# A minibinder against DNA gyrase inhibitor

We begin with an 86-residue minibinder that laid its first and fourth helices against its target, DNA gyrase inhibitor.

The starting design: MTVSEILAKLFNLVFNIAYGDEEVEVDFDEIEEAIDELEDEDIRNKLRELSEEAKEAQDDGTVDKKFLQDILRFVWWYYRQVAERQ

The target: MNYEIKQEEKRTVAGFHLVGPWEQTVKKGFEQLMMWVDSKNIVPKEWVAVYYDNPDETPAEKLRCDTVVTVPGYFTLPENSEGVILTEITGGQYAVAVARVVGDDFAKPWYQFFNSLLQDSAYEMLPKPCFEVYLNNGAEDGYWDIEMYVAVQPKHH

Structure prediction before any mutation:
């Protein structure tokens, strides 16, 4: 899988923090996020899912994710934004790959990306949250184009 | 062969078995020799377990996709150990 090493600025993000099995919470989180965005007339830059845990190390009921939109750094929450978080995705050096998802198999492109990163001779992965940016509306288009982000650093040799 | 190189070979094999993308074969005699040369006993033992399961997957020609997650769990655990030593 092709990827680029990029220096990313921090992202100011707003949305929902969810705890529970990701197959349930990510969908529910984006549904809540869409309702909030529409009701407050927010103009998001990006739609993002952030994954804070390893599913094999953390029981499913304790898995953490955020479903968020990227907003300007000056953004403040409107009145009546109950349950909405305003936080940041850390800046730094990331490996970034683009993939097309057909048939809702998001796991395959992530495994391809990790497989490629494990073989990289110059960079190693950092134990920081991974995230994905949605480039289109897959419900309308029949496929999802995503950008996948993994924090990295140069190998010491 | 480093821990990262061993993990990369095992993950690549298991990924291609699970998804059927490429034909990949791993020389497990080479992997086992590399594991035996590692100094950390806990790392050796965990890699032997992963290597043994990956070898079974290669022999069977099938694997549960959950095994990809098991390998990644060890990868993230290992990188946390390296980060904590810095």
């Amino acid at each position: 899988m092709n990827y680029e090493i990029k220096q990313e600025e921090k992202r100011t993000v707003a949305g929902f923090h969810l705890v529970g099995p990701w197959e349930q919470t990510v969908k529910k989180g984006f549904e809540q996020l869409m309702m909030w965005v529409d009701s407050k007339n927010i103009v998001p830059k990006e739609w993002v899912a952030v994954y804070y845990d390893n599913p094999d190390e953390t029981p499913a009921e304790k898995l953490r994710c955020d479903t968020v939109v990227t907003v300007p750094g000056y953004f403040t929450l409107p009145e009546n934004s109950e349950g909405v978080i305003l936080t940041e995705i850390t800046g730094g050096q990331y490996a970034v790959a683009v993939a097309r998802v057909v048939g809702d198999d998001f796991a395959k492109p992530w495994y391809q990306f990790f497989n490629s990163l494990l073989q990289d001779s110059a960079y190693e992965m950092l134990p920081k949250p991974c995230f994905e940016v949605y480039l289109n509306n897959g419900a309308e288009d029949g496929y999802w184009d995503i950008e996948m982000y993994v924090a990295v650093q140069p190998k010491h040799h | 062969m480093t821990v990262s190189e061993i993990l990369a070979k095992l993950f690549n094999l298991v990924f291609n078995i699970a998804y059927g993308d490429e034909e990949v074969e791993v020389d497990f005699d080479e992997i086992e020799e590399a594991i035996d040369e590692l100094e950390d006993e806990d790392i050796r033992n965990k890699l032997r377990e992963l290597s043994e399961e990956a070898k079974e997957a290669q022999d069977d020609g099938t694997v549960d996709k959950k095994f990809l997650q098991d390998i990644l769990r060890f990868v993230w655990w290992y990188y946390r150990q390296v980060a904590e030593r810095q």

All structures here were computed, and every change in binding was judged by calculation, with nothing measured at the bench.

The binder's first helix ran along a target helix, presenting F11, N12, F15 and Y19 to the target's stretch from K108 to Q119. Its fourth helix set L68 and L72 against target Y111, and W76 among target F114, M125, L126 and P127. From that same helix, R73 and R80 reached toward an acidic target loop carrying D56 and E57.

Each round mutated the best binder so far, which we will call the template.

## Along the target helix and beside it

Round 1 changed K to E at position 65 and R to E at position 85, and the calculation favored the pair. On the fourth helix, K65 had only grazed target Y111, whereas E65 lay against it and formed a hydrogen bond. A carboxylate is a good partner for a tyrosine hydroxyl, and position 85 had no lasting contact either way, so E65 seems the likelier contributor. Both mutations entered the template.

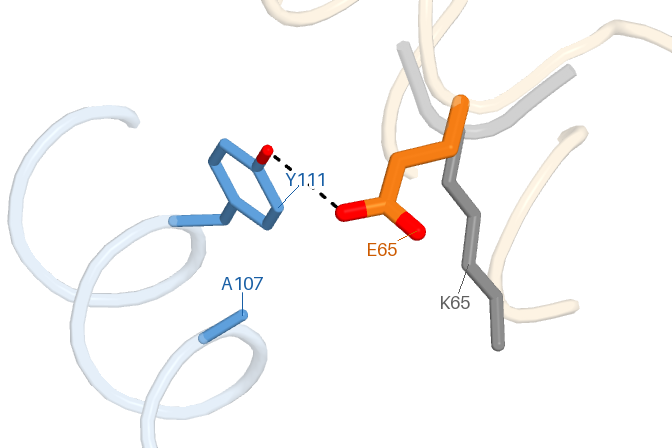
K to E at position 65, with the old side chain gray, the new one orange, and target A107 and Y111 blue. The close-ups each come from a single predicted structure, whose polar contacts are dashed; the text follows the consensus of the predictions, so the two can differ.

In round 2, F to M at position 11 came with D to A at position 21, and computed binding went down sharply. The F11 ring had rested on target Y111, N115 and L118, while D21, in a loop, hardly reached the target. The mutant could not be placed reliably, leaving no new contacts to read. Losing the broad aromatic surface is a plausible cause.

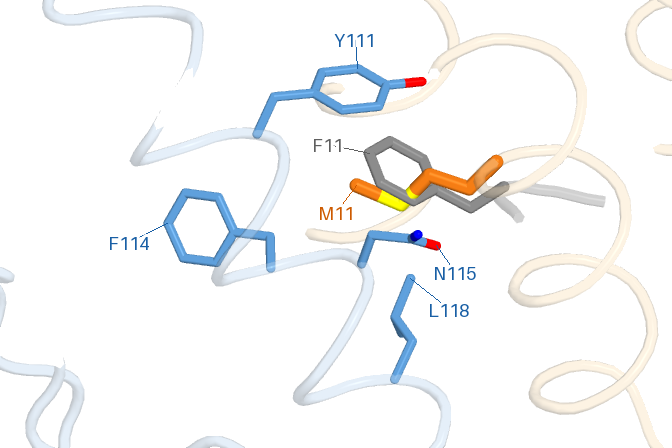
F to M at position 11, with target Y111, F114, N115 and L118.

Round 3 paired A to R at position 8 with W to I at position 76, and was strongly disfavored by the calculation. Binder A8 had sat against target L118, and W76 against target F114, M125, P127 and C130. Again no dependable arrangement emerged. Either a bulky charge beside the leucine or a smaller side chain in that hydrophobic patch could have been responsible.

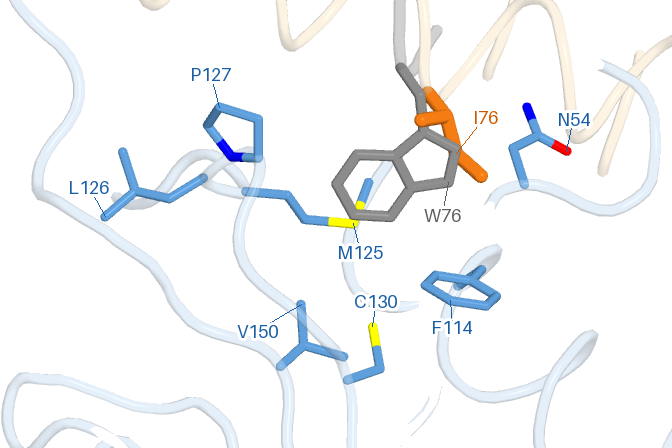
W to I at position 76, with target F114, M125, P127 and C130.

Round 4, N to S at position 12 with E back to K at position 65, was predicted to impair binding. The binder's N12 had hydrogen-bonded to target N115 and Q119, which the shorter serine scarcely reached. Lysine, meanwhile, gave up the hydrogen bond to target Y111. Both helices lost polar contacts, and either loss may have mattered.

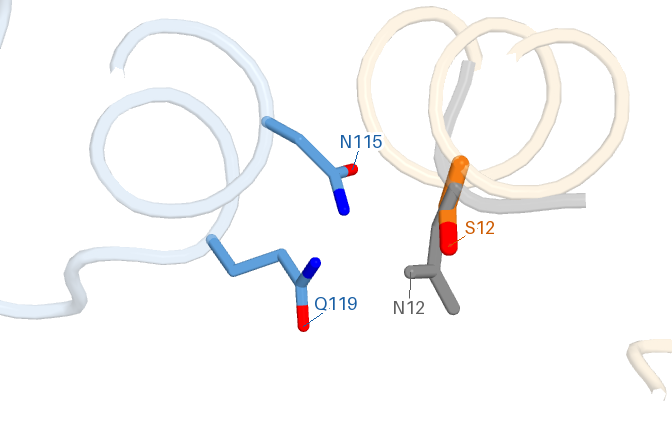
N to S at position 12, beside target N115 and Q119.

## The charged edges

Round 5 made a single mutation, R to Q at position 80, and computed binding went down. On the fourth helix, arginine had formed a salt bridge with target E57 and leaned on target P127. Glutamine held on to neither, which suggests that this position benefits from reach, positive charge or both.

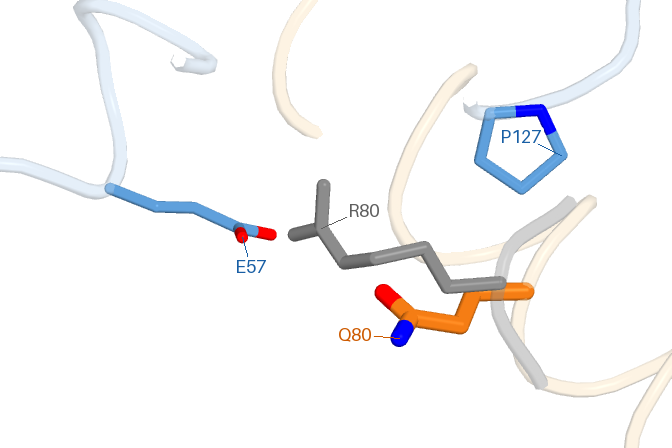
R to Q at position 80, near target E57 and P127.

Round 6 combined D to E at position 21 with Y to A at position 79, and was predicted to improve binding. Longer by one methylene, the binder's E21 formed a salt bridge with target K108, which aspartate had only brushed in the template. Alanine surrendered most of the tyrosine's contact with target E124 and M125, and binder N12 lost its hydrogen bond to target Q119. The salt bridge may have outweighed those losses, or the tyrosine may have fitted poorly. Both mutations were kept.

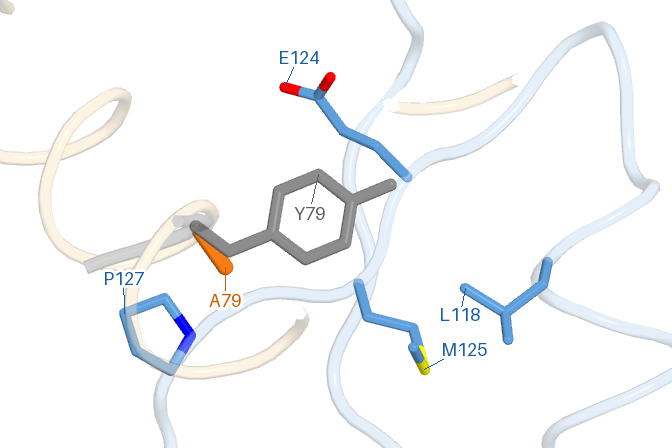
Y to A at position 79, with target L118, E124, M125 and P127.

The mutations of round 7, Y to W at position 19 and D to N at position 70, were disfavored by the calculation. Tryptophan covered target K108 and Y111, as tyrosine had, and N70 gained a backbone hydrogen bond to target D56. These contacts do not explain the decline.

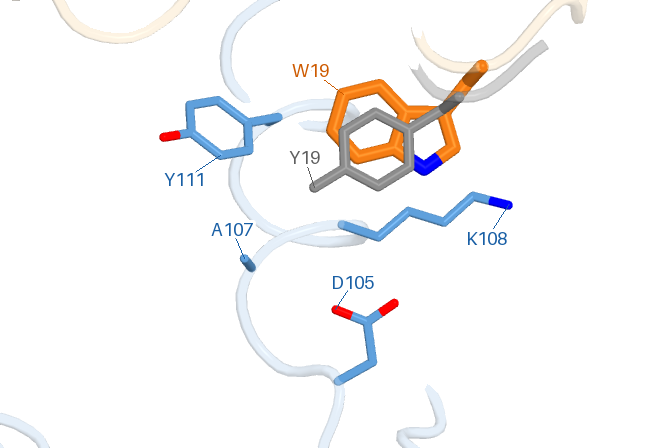
Y to W at position 19, with target D105, A107, K108 and Y111.

## Along the binder's fourth helix

With W to N at position 76, alone in round 8, computed binding fell. Tryptophan had spanned target F114, M125, L126, P127 and C130, while asparagine made only glancing contact with target N54. Binder F11 also came away from target Y111. A small polar amide presumably cannot cover this hydrophobic surface as an indole ring does.

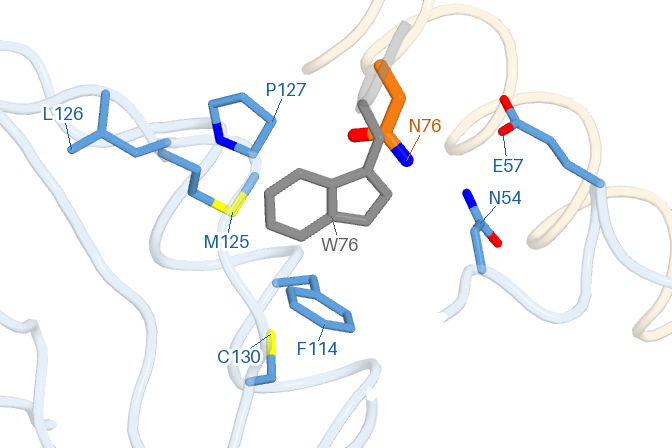
W to N at position 76, with target N54, F114, M125, P127 and C130.

With F to L at position 67 in round 9, computed binding rose. Neither side chain was in sustained contact with the target, although binder N12 regained its hydrogen bond to target Q119. The effect may have been indirect, perhaps through how the binder's helices settled together. L67 joined the template.

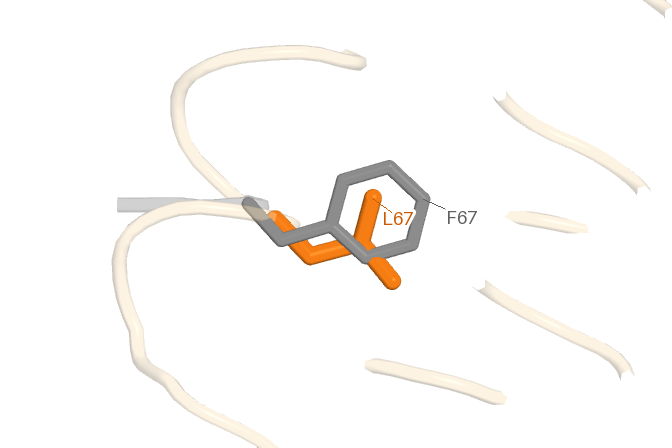
F to L at position 67, with no target residue near enough to draw.

Round 10 changed E to D at position 65 and R to K at position 80, a pair predicted to impair binding. Both charges were preserved, but the shorter aspartate lost the hydrogen bond to target Y111. Lysine rested on target P127, just as arginine did in this template. The contacts therefore point to length at position 65, though the two mutations were not separated.

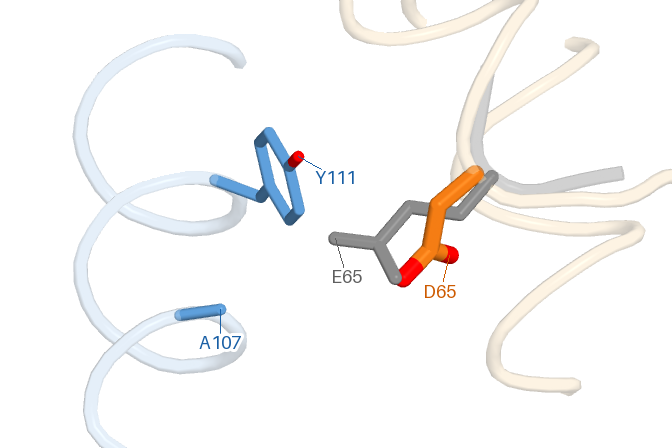
E to D at position 65, beside target A107 and Y111.

Round 11 brought K to S at position 66 and W to I at position 76, and the calculation strongly disfavored them. Position 66 skimmed target D56 before and after. Isoleucine retained target P127 but let go of F114, M125 and C130, and other contacts slipped, including binder R73 with target D56. As in round 8, the likely problem was an uncovered hydrophobic patch, though that does not explain why this drop was larger.

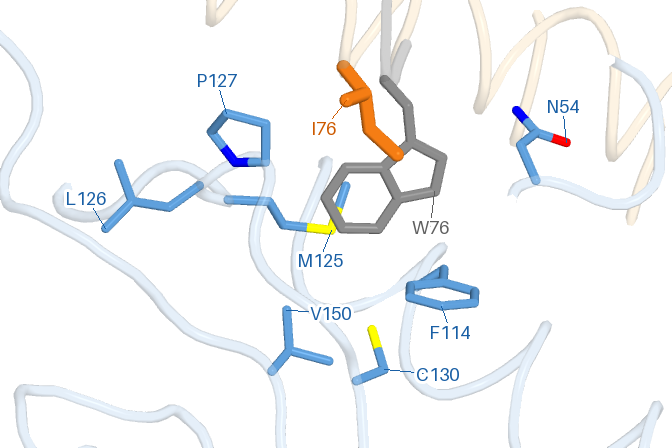
W to I at position 76, among target F114, M125, L126, P127 and C130.

In round 12, D to H at position 70 and R to Y at position 73 left computed binding about where it was. Histidine lay against target D56, removing a close pair of negative charges, while tyrosine kept contact with target E57 and exchanged D56 for N54. Elsewhere, binder E65 lost its hold on target Y111. Gains and losses may have cancelled, and the template stayed unchanged.

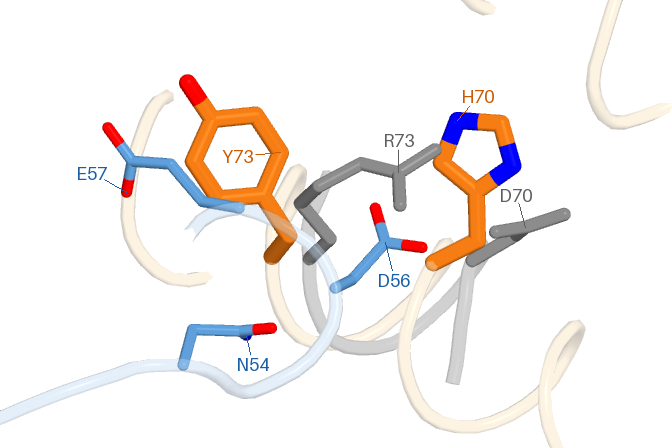
R to Y at position 73 and D to H at position 70, with target N54, D56 and E57.

## The first helix and the rim of the interface

Round 13, F to Q at position 15 with Y to F at position 19, was predicted to impair binding severely. Q15 hydrogen-bonded to the backbone of target Q112 but no longer covered target Y111. F19 preserved the tyrosine's contacts, while binder E21 lost its salt bridge to target K108. One reading is that new polar contacts could not replace a ring at position 15.

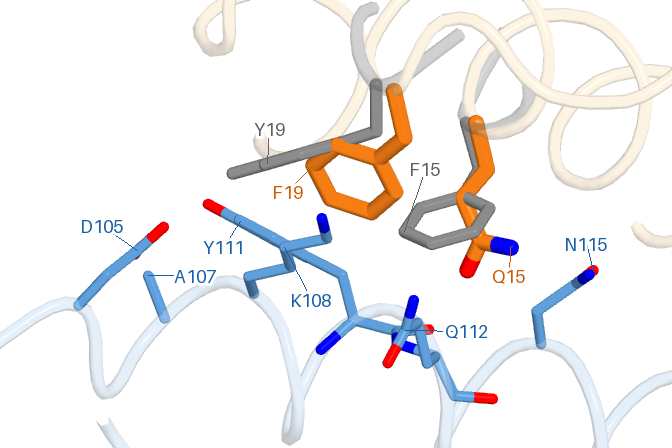
F to Q at position 15 and Y to F at position 19, with target K108, Y111, Q112 and N115.

Round 14 changed A to V at position 18 and V to R at position 82, and was favored by the calculation. Position 18 made no persistent target contact in either form. On the fourth helix, R82 formed a salt bridge with target E124, where valine had engaged nothing. That added charge pair is the more visible explanation, although V18 may have helped within the binder. Both were carried forward.

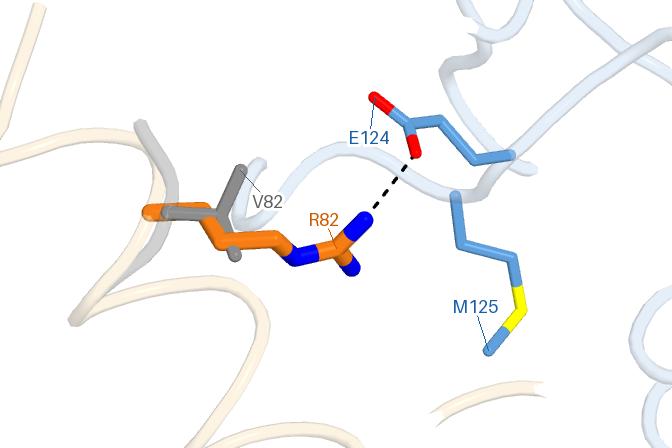
V to R at position 82, near target E124 and M125.

After N to I at position 12 and E to I at position 65 in round 15, computed binding dropped steeply. Isoleucine's side chain cannot form hydrogen bonds, and those from position 12 to target N115 and Q119 disappeared, as did the one from position 65 to target Y111. I12 merely rested against Q119, and binder E21 lost its salt bridge. Together with round 4, this suggests that one or both positions need a well-matched polar group.

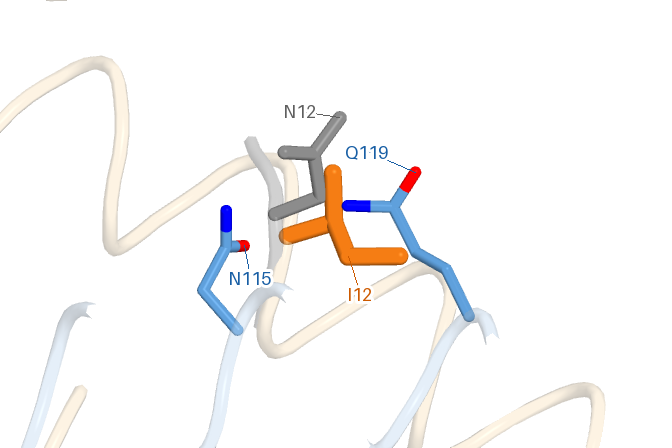
N to I at position 12, beside target N115 and Q119.

Round 16 introduced A to E at position 8 and E to K at position 21, which the calculation heavily disfavored. K21 put a positive charge near target K108, plausibly turning attraction into repulsion. E8 touched target L118 and Q119, bringing a charge beside a hydrophobic residue, and binder N12 lost its backbone hydrogen bond to target N115. Either mutation could have been costly.

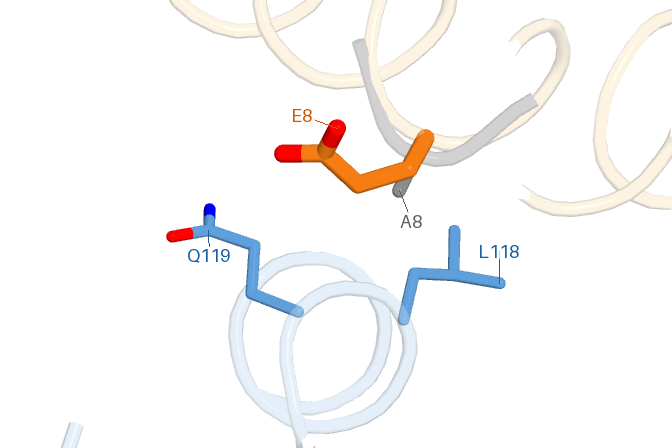
A to E at position 8, beside target L118 and Q119.

## Around the target's acidic loop

Round 17 joined F to T at position 15 with R to L at position 73, and computed binding went far down. Leucine still touched target D56 and E57, but offered them no complementary charge. Threonine met target N115 instead of Y111 and Q112, while the binder's E21 salt bridge and E65 hydrogen bond vanished. The resemblance to round 13 casts suspicion on the loss of F15, without clearing L73.

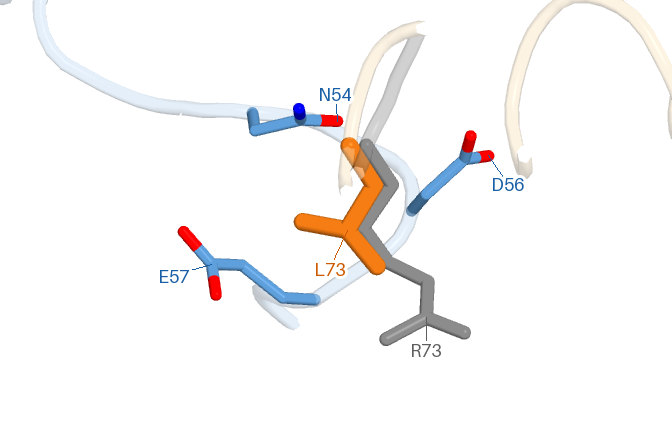
R to L at position 73, with target N54, D56 and E57.

In round 18, W to S at position 76 and R to D at position 80 were predicted to impair binding greatly. Serine withdrew from the hydrophobic patch, apart from a faint contact with target P127. Aspartate stayed against that proline but lost the salt bridge to target E57, whose charge it now shared. Both probably contributed, since replacing either residue alone had already lowered computed binding.

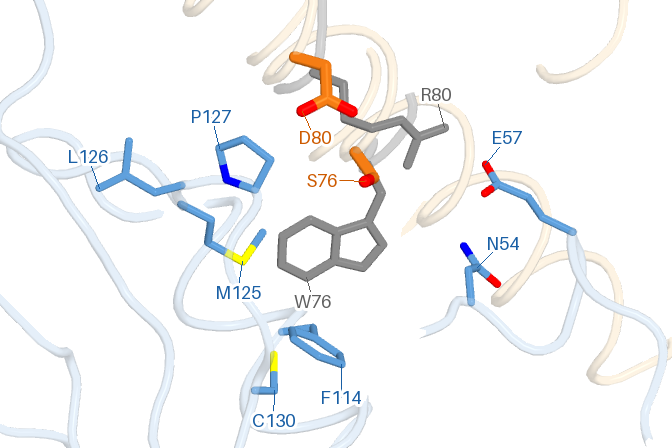
W to S at position 76 and R to D at position 80, with target E57, F114, M125 and P127.

## The whole interface

The best design overall was the template left by round 14, with predicted binding far better than at the start. It carried V18, E21, E65, L67, A79, R82 and E85.

Its sequence: MTVSEILAKLFNLVFNIVYGEEEVEVDFDEIEEAIDELEDEDIRNKLRELSEEAKEAQDDGTVDEKLLQDILRFVWWYARQRAEEQ

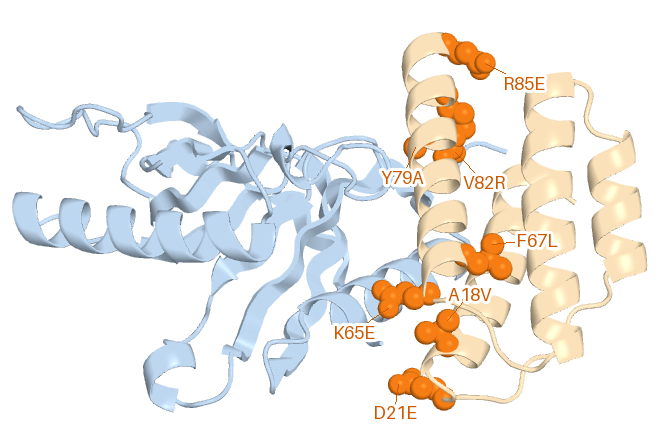
The final complex, with the target pale blue, the binder pale orange, and side chains that differ from the start as orange spheres.

So what did this target want? The predictions favored an aromatic core: binder W76 over target F114, M125, P127 and C130, with binder F11 and F15 around target Y111. Of these, only W76 was tested alone. The binder's L68, L72 and V75 added hydrophobic contact but were never varied.

Around that core, the favored designs had polar side chains long enough to meet their partners, with binder N12 facing target N115 and Q119, and binder E65 facing target Y111. At the edges they matched charges, setting binder E21 against target K108, R80 against target E57, and R82 against target E124. A small alanine served at positions 8 and 79, and leucine was preferred to phenylalanine at position 67, away from direct contact.

The predictions argued against shrinking the core aromatics, shortening or removing the hydrogen-bonding groups at positions 12 and 65, and reversing the charges at positions 21 and 80, though much of that evidence came from paired mutations.